Tuning a minibinder against a bacterial dehydratase

The starting design is a 91-residue minibinder that rests two helices and a strand against its target, a putative pterin-4-alpha-carbinolamine dehydratase from Gammaproteobacteria. Every structure here is a prediction, and every outcome is computed rather than measured.

Target sequence: MLNEQKCEACGIDAIALNKDDQQILLLELSGWQIIERDGIPQLEKVYKFNNFKQAWAFSNKVAALAEEEFHHPSILLEWGQVTVTWWSHSIKGLHKNDFICASRCDVTVATNKK

Starting design: MMKVKVTLWYDGDDDNPLEAERDVDEFPADEDKDAFIDAVFDLLGDLVSEEEREKYRDALYTPAGFLYLAKKMAENDEAAKGFRLELIWFN

The binder's third and fourth helices gather around three aromatic target residues, Phe52, Trp56 and Trp79. Its third strand pairs with the backbone of target Ile75 and Leu77, and its tail reaches target His89. Each round mutates the best design so far.

Round 1 changes Ala70 to Leu and Ile88 to Lys. Ala70, in the third helix, rests on target Phe52, while Ile88, in the third strand, grazes target Ser74 and Trp87. The result is a poorer predicted binder. Leu70 meets target Trp56 instead, and binder Leu67 loses its backbone hydrogen bond to that residue, so the added bulk may displace the helix.

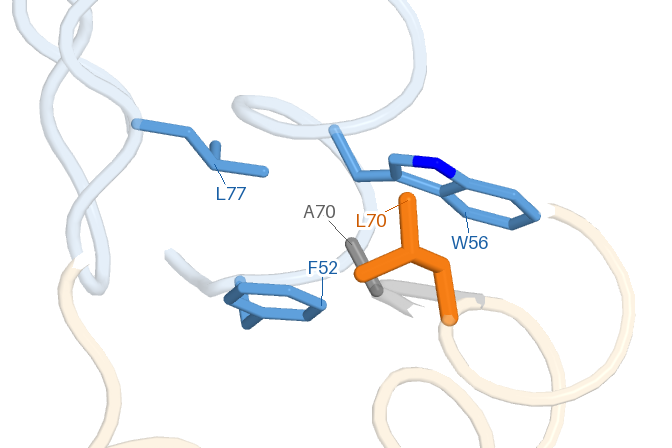
Ala70 to Leu near target Phe52, Trp56 and Leu77, with the old side chain gray, the new one orange and target residues blue. The close-ups each come from a single predicted structure, whose polar contacts are dashed; the text counts only contacts that most of the models share.

Round 2, again from the starting design, changes Tyr61 to Arg and Lys71 to Glu. Tyr61, in the second helix, has no lasting target contact, and Lys71, in the third, lies against target Trp56. The modelled interface improves greatly, and both mutations are carried forward. Arg61 makes no stable contact either, Glu71 still meets Trp56, and binder Asn91 gains a backbone hydrogen bond with target Ser90. A negative charge may suit a target helix bearing Lys53, but the contacts do not clearly explain the gain.

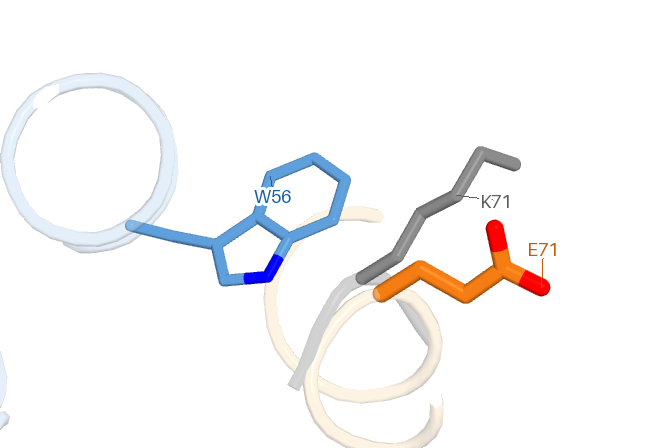
Lys71 to Glu beside target Trp56.

In round 3, the mutations are Ala74 to Ser and Phe90 to Asn. Ala74 nestles among target Phe52, Lys53 and Trp56, and Phe90, in the tail, now lies against target Trp87 and His89. This pair comes out far behind in the prediction. Ser74 keeps the same neighbours, while Asn90 hydrogen bonds to His89 but leaves Trp87. Both put polar groups against aromatic surfaces, where shedding water probably costs more than it returns.

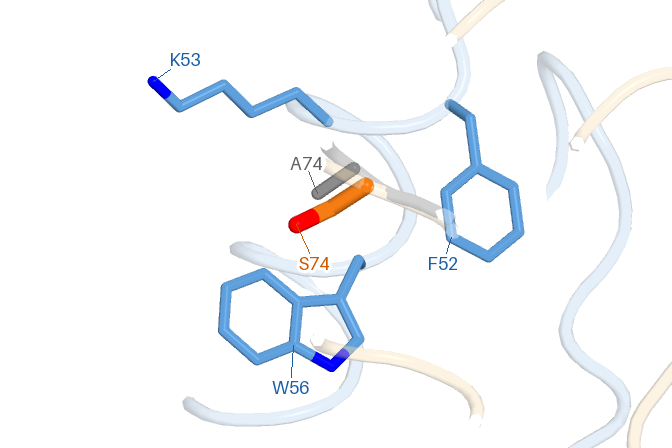
Ala74 to Ser among target Phe52, Lys53 and Trp56.

Round 4 combines Arg84 to Lys with the same Phe90 to Asn. Arg84, on the pairing strand, forms a salt bridge with target Glu78. The combination is predicted to destabilize the complex severely. Lys84 touches Glu78 without the bridge, and Asn90 touches only target His89. Two large setbacks sharing Asn90 cast suspicion on losing the ring, though neither isolates it.

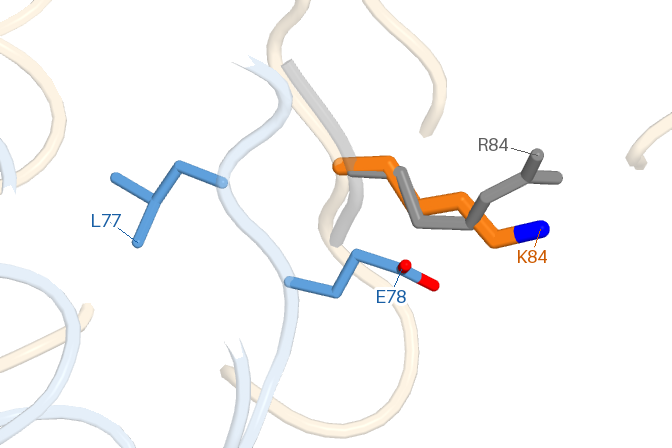
Arg84 to Lys near target Leu77 and Glu78.

Round 5 changes Val40 to Phe and Asn91 to Ser. Val40, in the first helix, has no regular target partner, whereas the terminal Asn91 hydrogen bonds to the backbone of target His72 and Ser90. The modelled interface deteriorates sharply. Neither new residue holds a contact with the target. The tail seems to lose its anchor, and Phe40 might also strain the binder's fold.

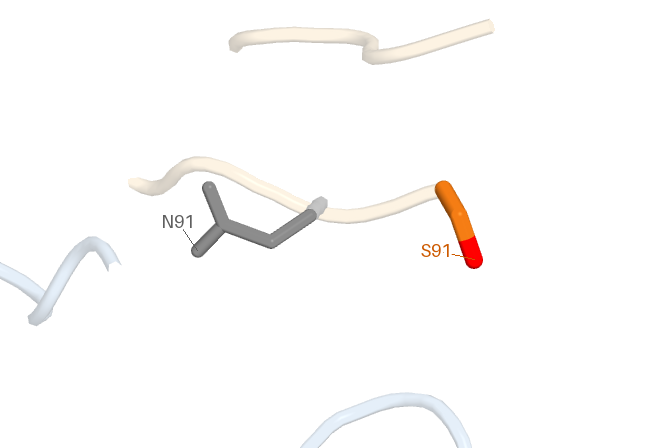
Asn91 to Ser, with the old binder laid onto the new pose and no target residue close enough to draw.

Round 6 alters the strand with Phe83 to Arg and Leu85 to Met. Phe83 presses on target Phe52, and Leu85 pairs with the backbone of target Leu77. This is a far poorer predicted binder. It cannot be placed reliably, so its new contacts are unknown. Pushing a charge into an aromatic cluster is one plausible cause.

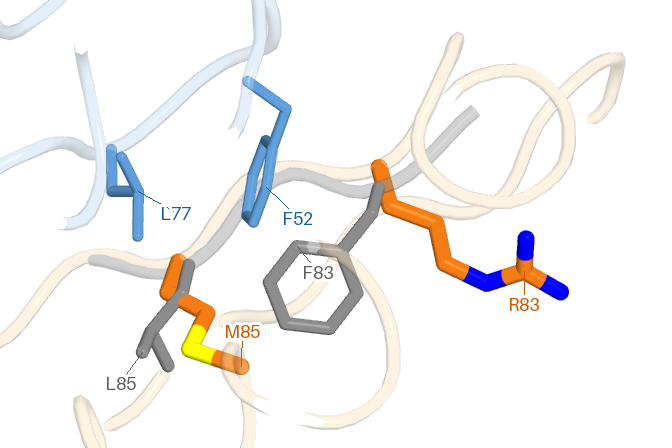
Leu85 to Met and Phe83 to Arg, with target Phe52 and Leu77.

Round 7 tries Phe83 to Leu and Glu86 to Trp, at positions touching target Phe52 and Leu76, respectively. The design comes out about level in the prediction and is not kept. Both new residues retain those partners, which suggests that leucine can supply much of the hydrophobic contact of the ring at 83.

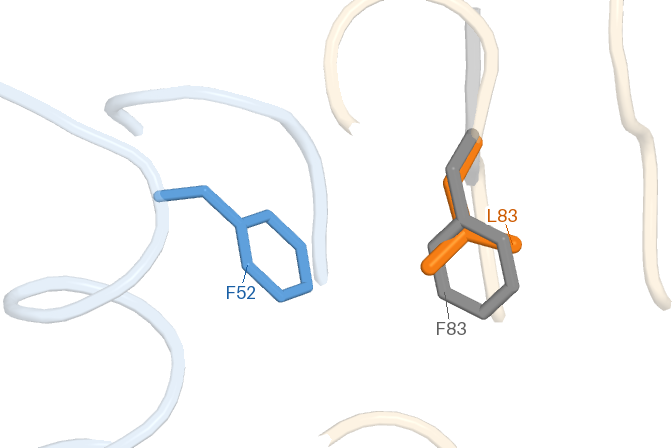
Phe83 to Leu beside target Phe52.

Round 8 changes Ala64 to Leu and Glu86 to Arg. Ala64, in the third helix, makes no consistent target contact, and Glu86 lies against target Leu76. The result is a better predicted binder and becomes the best design so far. Leu64 reaches target Glu67, and Arg86 stays on Leu76. Leucine may extend the interface, and arginine may suit a target strand carrying Glu78, but their contributions cannot be separated.

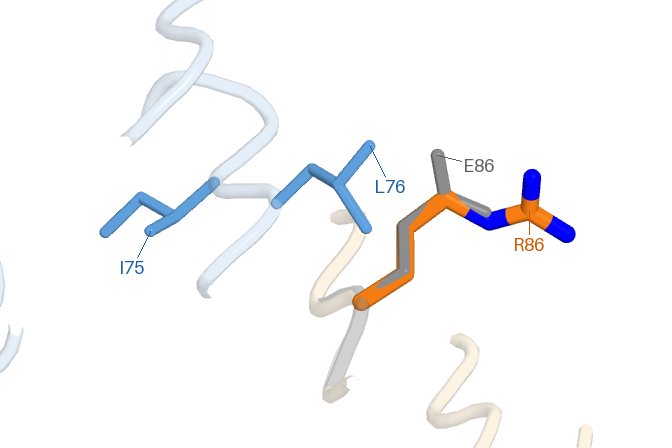
Glu86 to Arg near target Ile75 and Leu76.

Round 9 pairs Ile88 to Lys with Asn91 to Ser. Ile88 only brushes target Ser74, while Asn91 now hydrogen bonds to target His71 and the backbone of His72 and His89. The variant comes out behind in the prediction. Lys88 remains peripheral, and Ser91 merely skims target His89 and Ser90. Serine is probably too short to replace the amide's bonds.

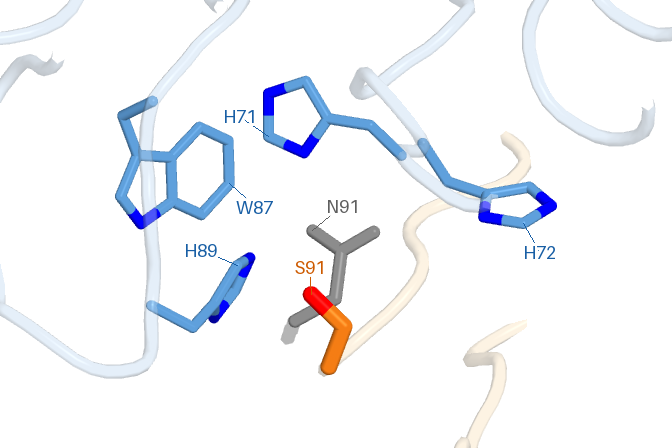
Asn91 to Ser near target His71, His72, Trp87 and His89.

In round 10, the mutations are Asp77 to Tyr and Arg84 to Gln. Asp77, in the fourth helix, hydrogen bonds to target Trp79 and the backbone of Phe52, and Arg84 leans on target Glu78. Together they are predicted to destabilize the complex greatly. Gln84 gains a hydrogen bond to Glu78, but Tyr77 rests on Trp79 with none of aspartate's bonds. A bulky ring likely cannot stand in for a compact carboxylate here.

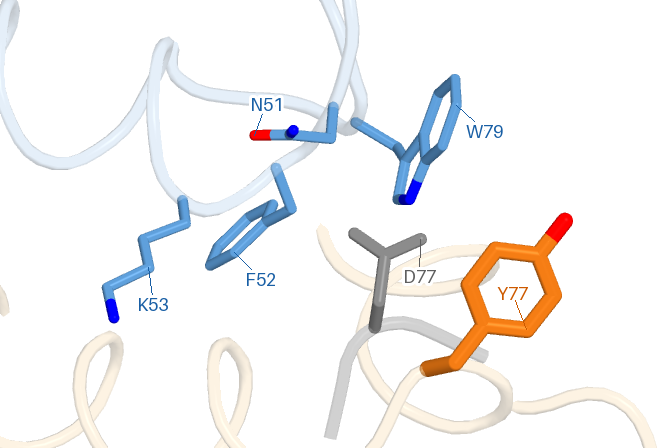
Asp77 to Tyr among target Asn51, Phe52, Lys53 and Trp79.

Round 11 changes Glu71 to Lys, restoring the original residue, and Phe90 to Asp. Glu71 touches target Trp56, and Phe90 covers target Trp87 and His89. The modelled interface deteriorates. Lys71 still meets Trp56, but Asp90 hardly reaches His89. The lost aromatic packing, the charge reversal at 71 or both could be responsible.

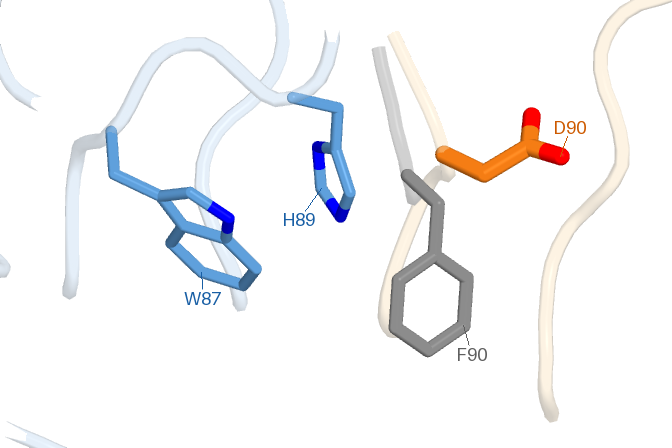
Phe90 to Asp beside target Trp87 and His89.

Round 12 tries Ala80 to Phe and Trp89 to Leu. Ala80, in the fourth helix, sits against target Phe52, and Trp89, at the strand's end, against target His72. The design falls far behind in the prediction, with no dependable placement from which to read contacts. Crowding at 80 and lost surface at 89 are both possible reasons.

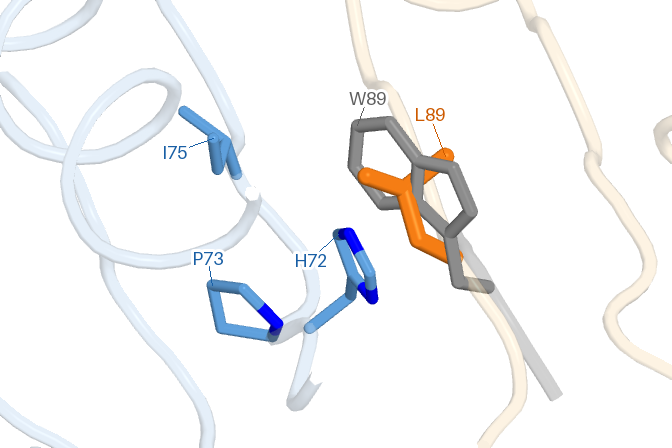
Trp89 to Leu with target His72, Pro73 and Ile75.

Round 13 changes Phe83 to His and Phe90 to Leu. The first ring contacts target Phe52, and the second target Trp87 and His89. The outcome is a much poorer predicted binder. His83 leaves Phe52 and only grazes target Leu77, Glu78 and Trp79. Leu90 scarcely meets His89, and binder Asn91 loses its bonds to the target backbone. Histidine may be too polar at 83, while 90 may need a flat ring as well as hydrophobicity.

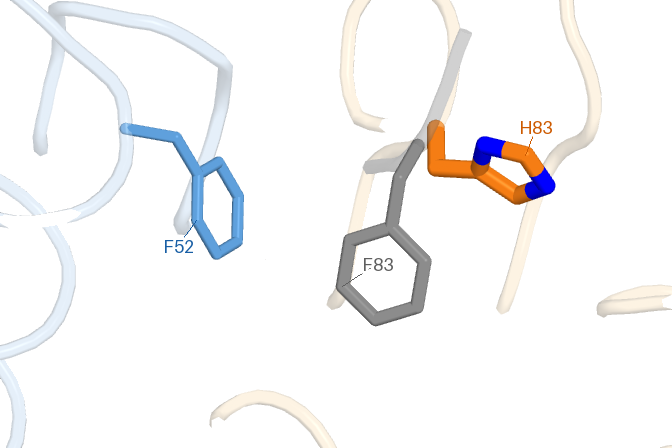
Phe83 to His near target Phe52.

Round 14 brings Asp77 to Ser and Leu85 to Ile. Asp77 bonds to target Phe52 and Trp79, and Leu85 pairs with target Leu77. These mutations are predicted to destabilize the complex. Ile85 keeps the pairing and adds packing on Leu77, but Ser77 only brushes Trp79. As with tyrosine, the missing hydrogen bonds are the likelier cause.

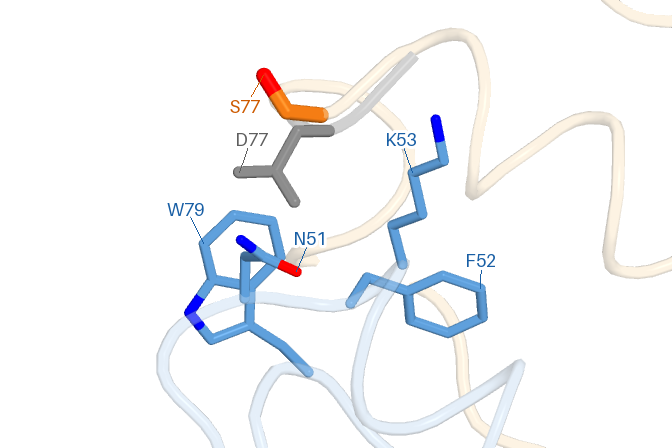
Asp77 to Ser among target Asn51, Phe52, Lys53 and Trp79.

Round 15 changes Leu64 to Arg and Phe90 to Gln. Leu64 touches target Glu67, and Phe90 target Trp87 and His89. In the prediction, this variant comes out behind. Arg64 shifts to target Ala63, Gln90 makes only glancing contact with His89, and binder Asn91 loses its bonds to the target backbone. Phe90 may help hold the tail in position.

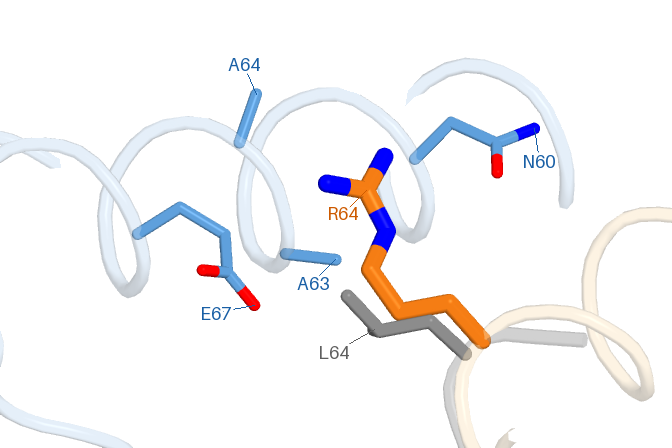
Leu64 to Arg near target Asn60, Ala63, Ala64 and Glu67.

Round 16 tries Leu67 to His and Ala70 to Trp in the third helix. Leu67 lies on target Ser59 and Asn60 and bonds through its backbone to Trp56, while Ala70 touches target Phe52. The modelled interface deteriorates badly. His67 rests on Trp56, and Trp70 reaches target Phe52, Trp56 and Leu77, but binder Leu64 and Asn91 lose contacts. As in round 1, a larger residue at 70 may wedge the helix out of place.

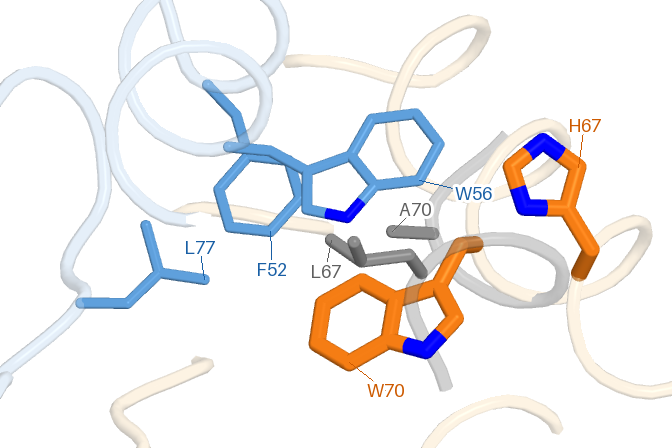
Leu67 to His and Ala70 to Trp near target Phe52, Trp56 and Leu77, with the old binder laid onto the new pose.

The best design overall comes from round 8 and carries Tyr61 to Arg, Ala64 to Leu, Lys71 to Glu and Glu86 to Arg. It is a far better predicted binder than the start, with a confidently modelled interface.

Final design: MMKVKVTLWYDGDDDNPLEAERDVDEFPADEDKDAFIDAVFDLLGDLVSEEEREKYRDALRTPLGFLYLAEKMAENDEAAKGFRLRLIWFN

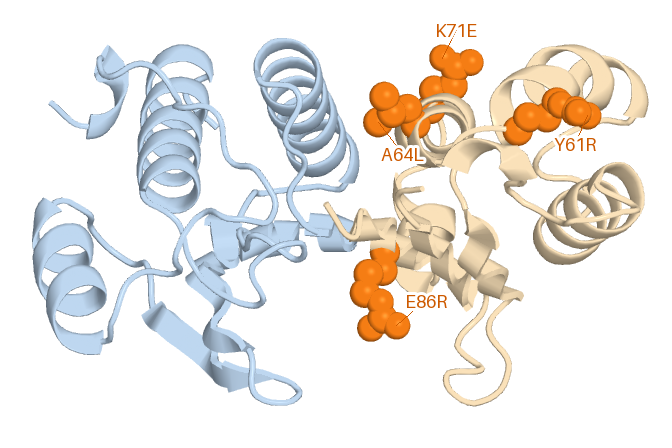
The final complex, with the target pale blue, the binder pale orange and side chains that differ from the start as orange spheres.

Because mutations came in pairs, the lessons for single positions are inferences. Around target Phe52 and Trp56, the predictions favor a snug nonpolar surface on the binder: alanines at 70, 74 and 80, leucine at 67, and phenylalanine or perhaps leucine at 83. They favor Asp77 for its hydrogen bonds to target Phe52 and Trp79, alongside a strand paired through binder residues 85 and 87. At the far end, they favor aromatic Trp89 and Phe90, followed by Asn91 bonding among the target's histidines.

The predicted gains come with that core left intact, from Arg61 with Glu71 and from Leu64 with Arg86. The predictions argue against bulk at 70 or 80, polar side chains at 74 or 83, removing the ring at 90, and replacements at 77 or 91 that give up their hydrogen bonds.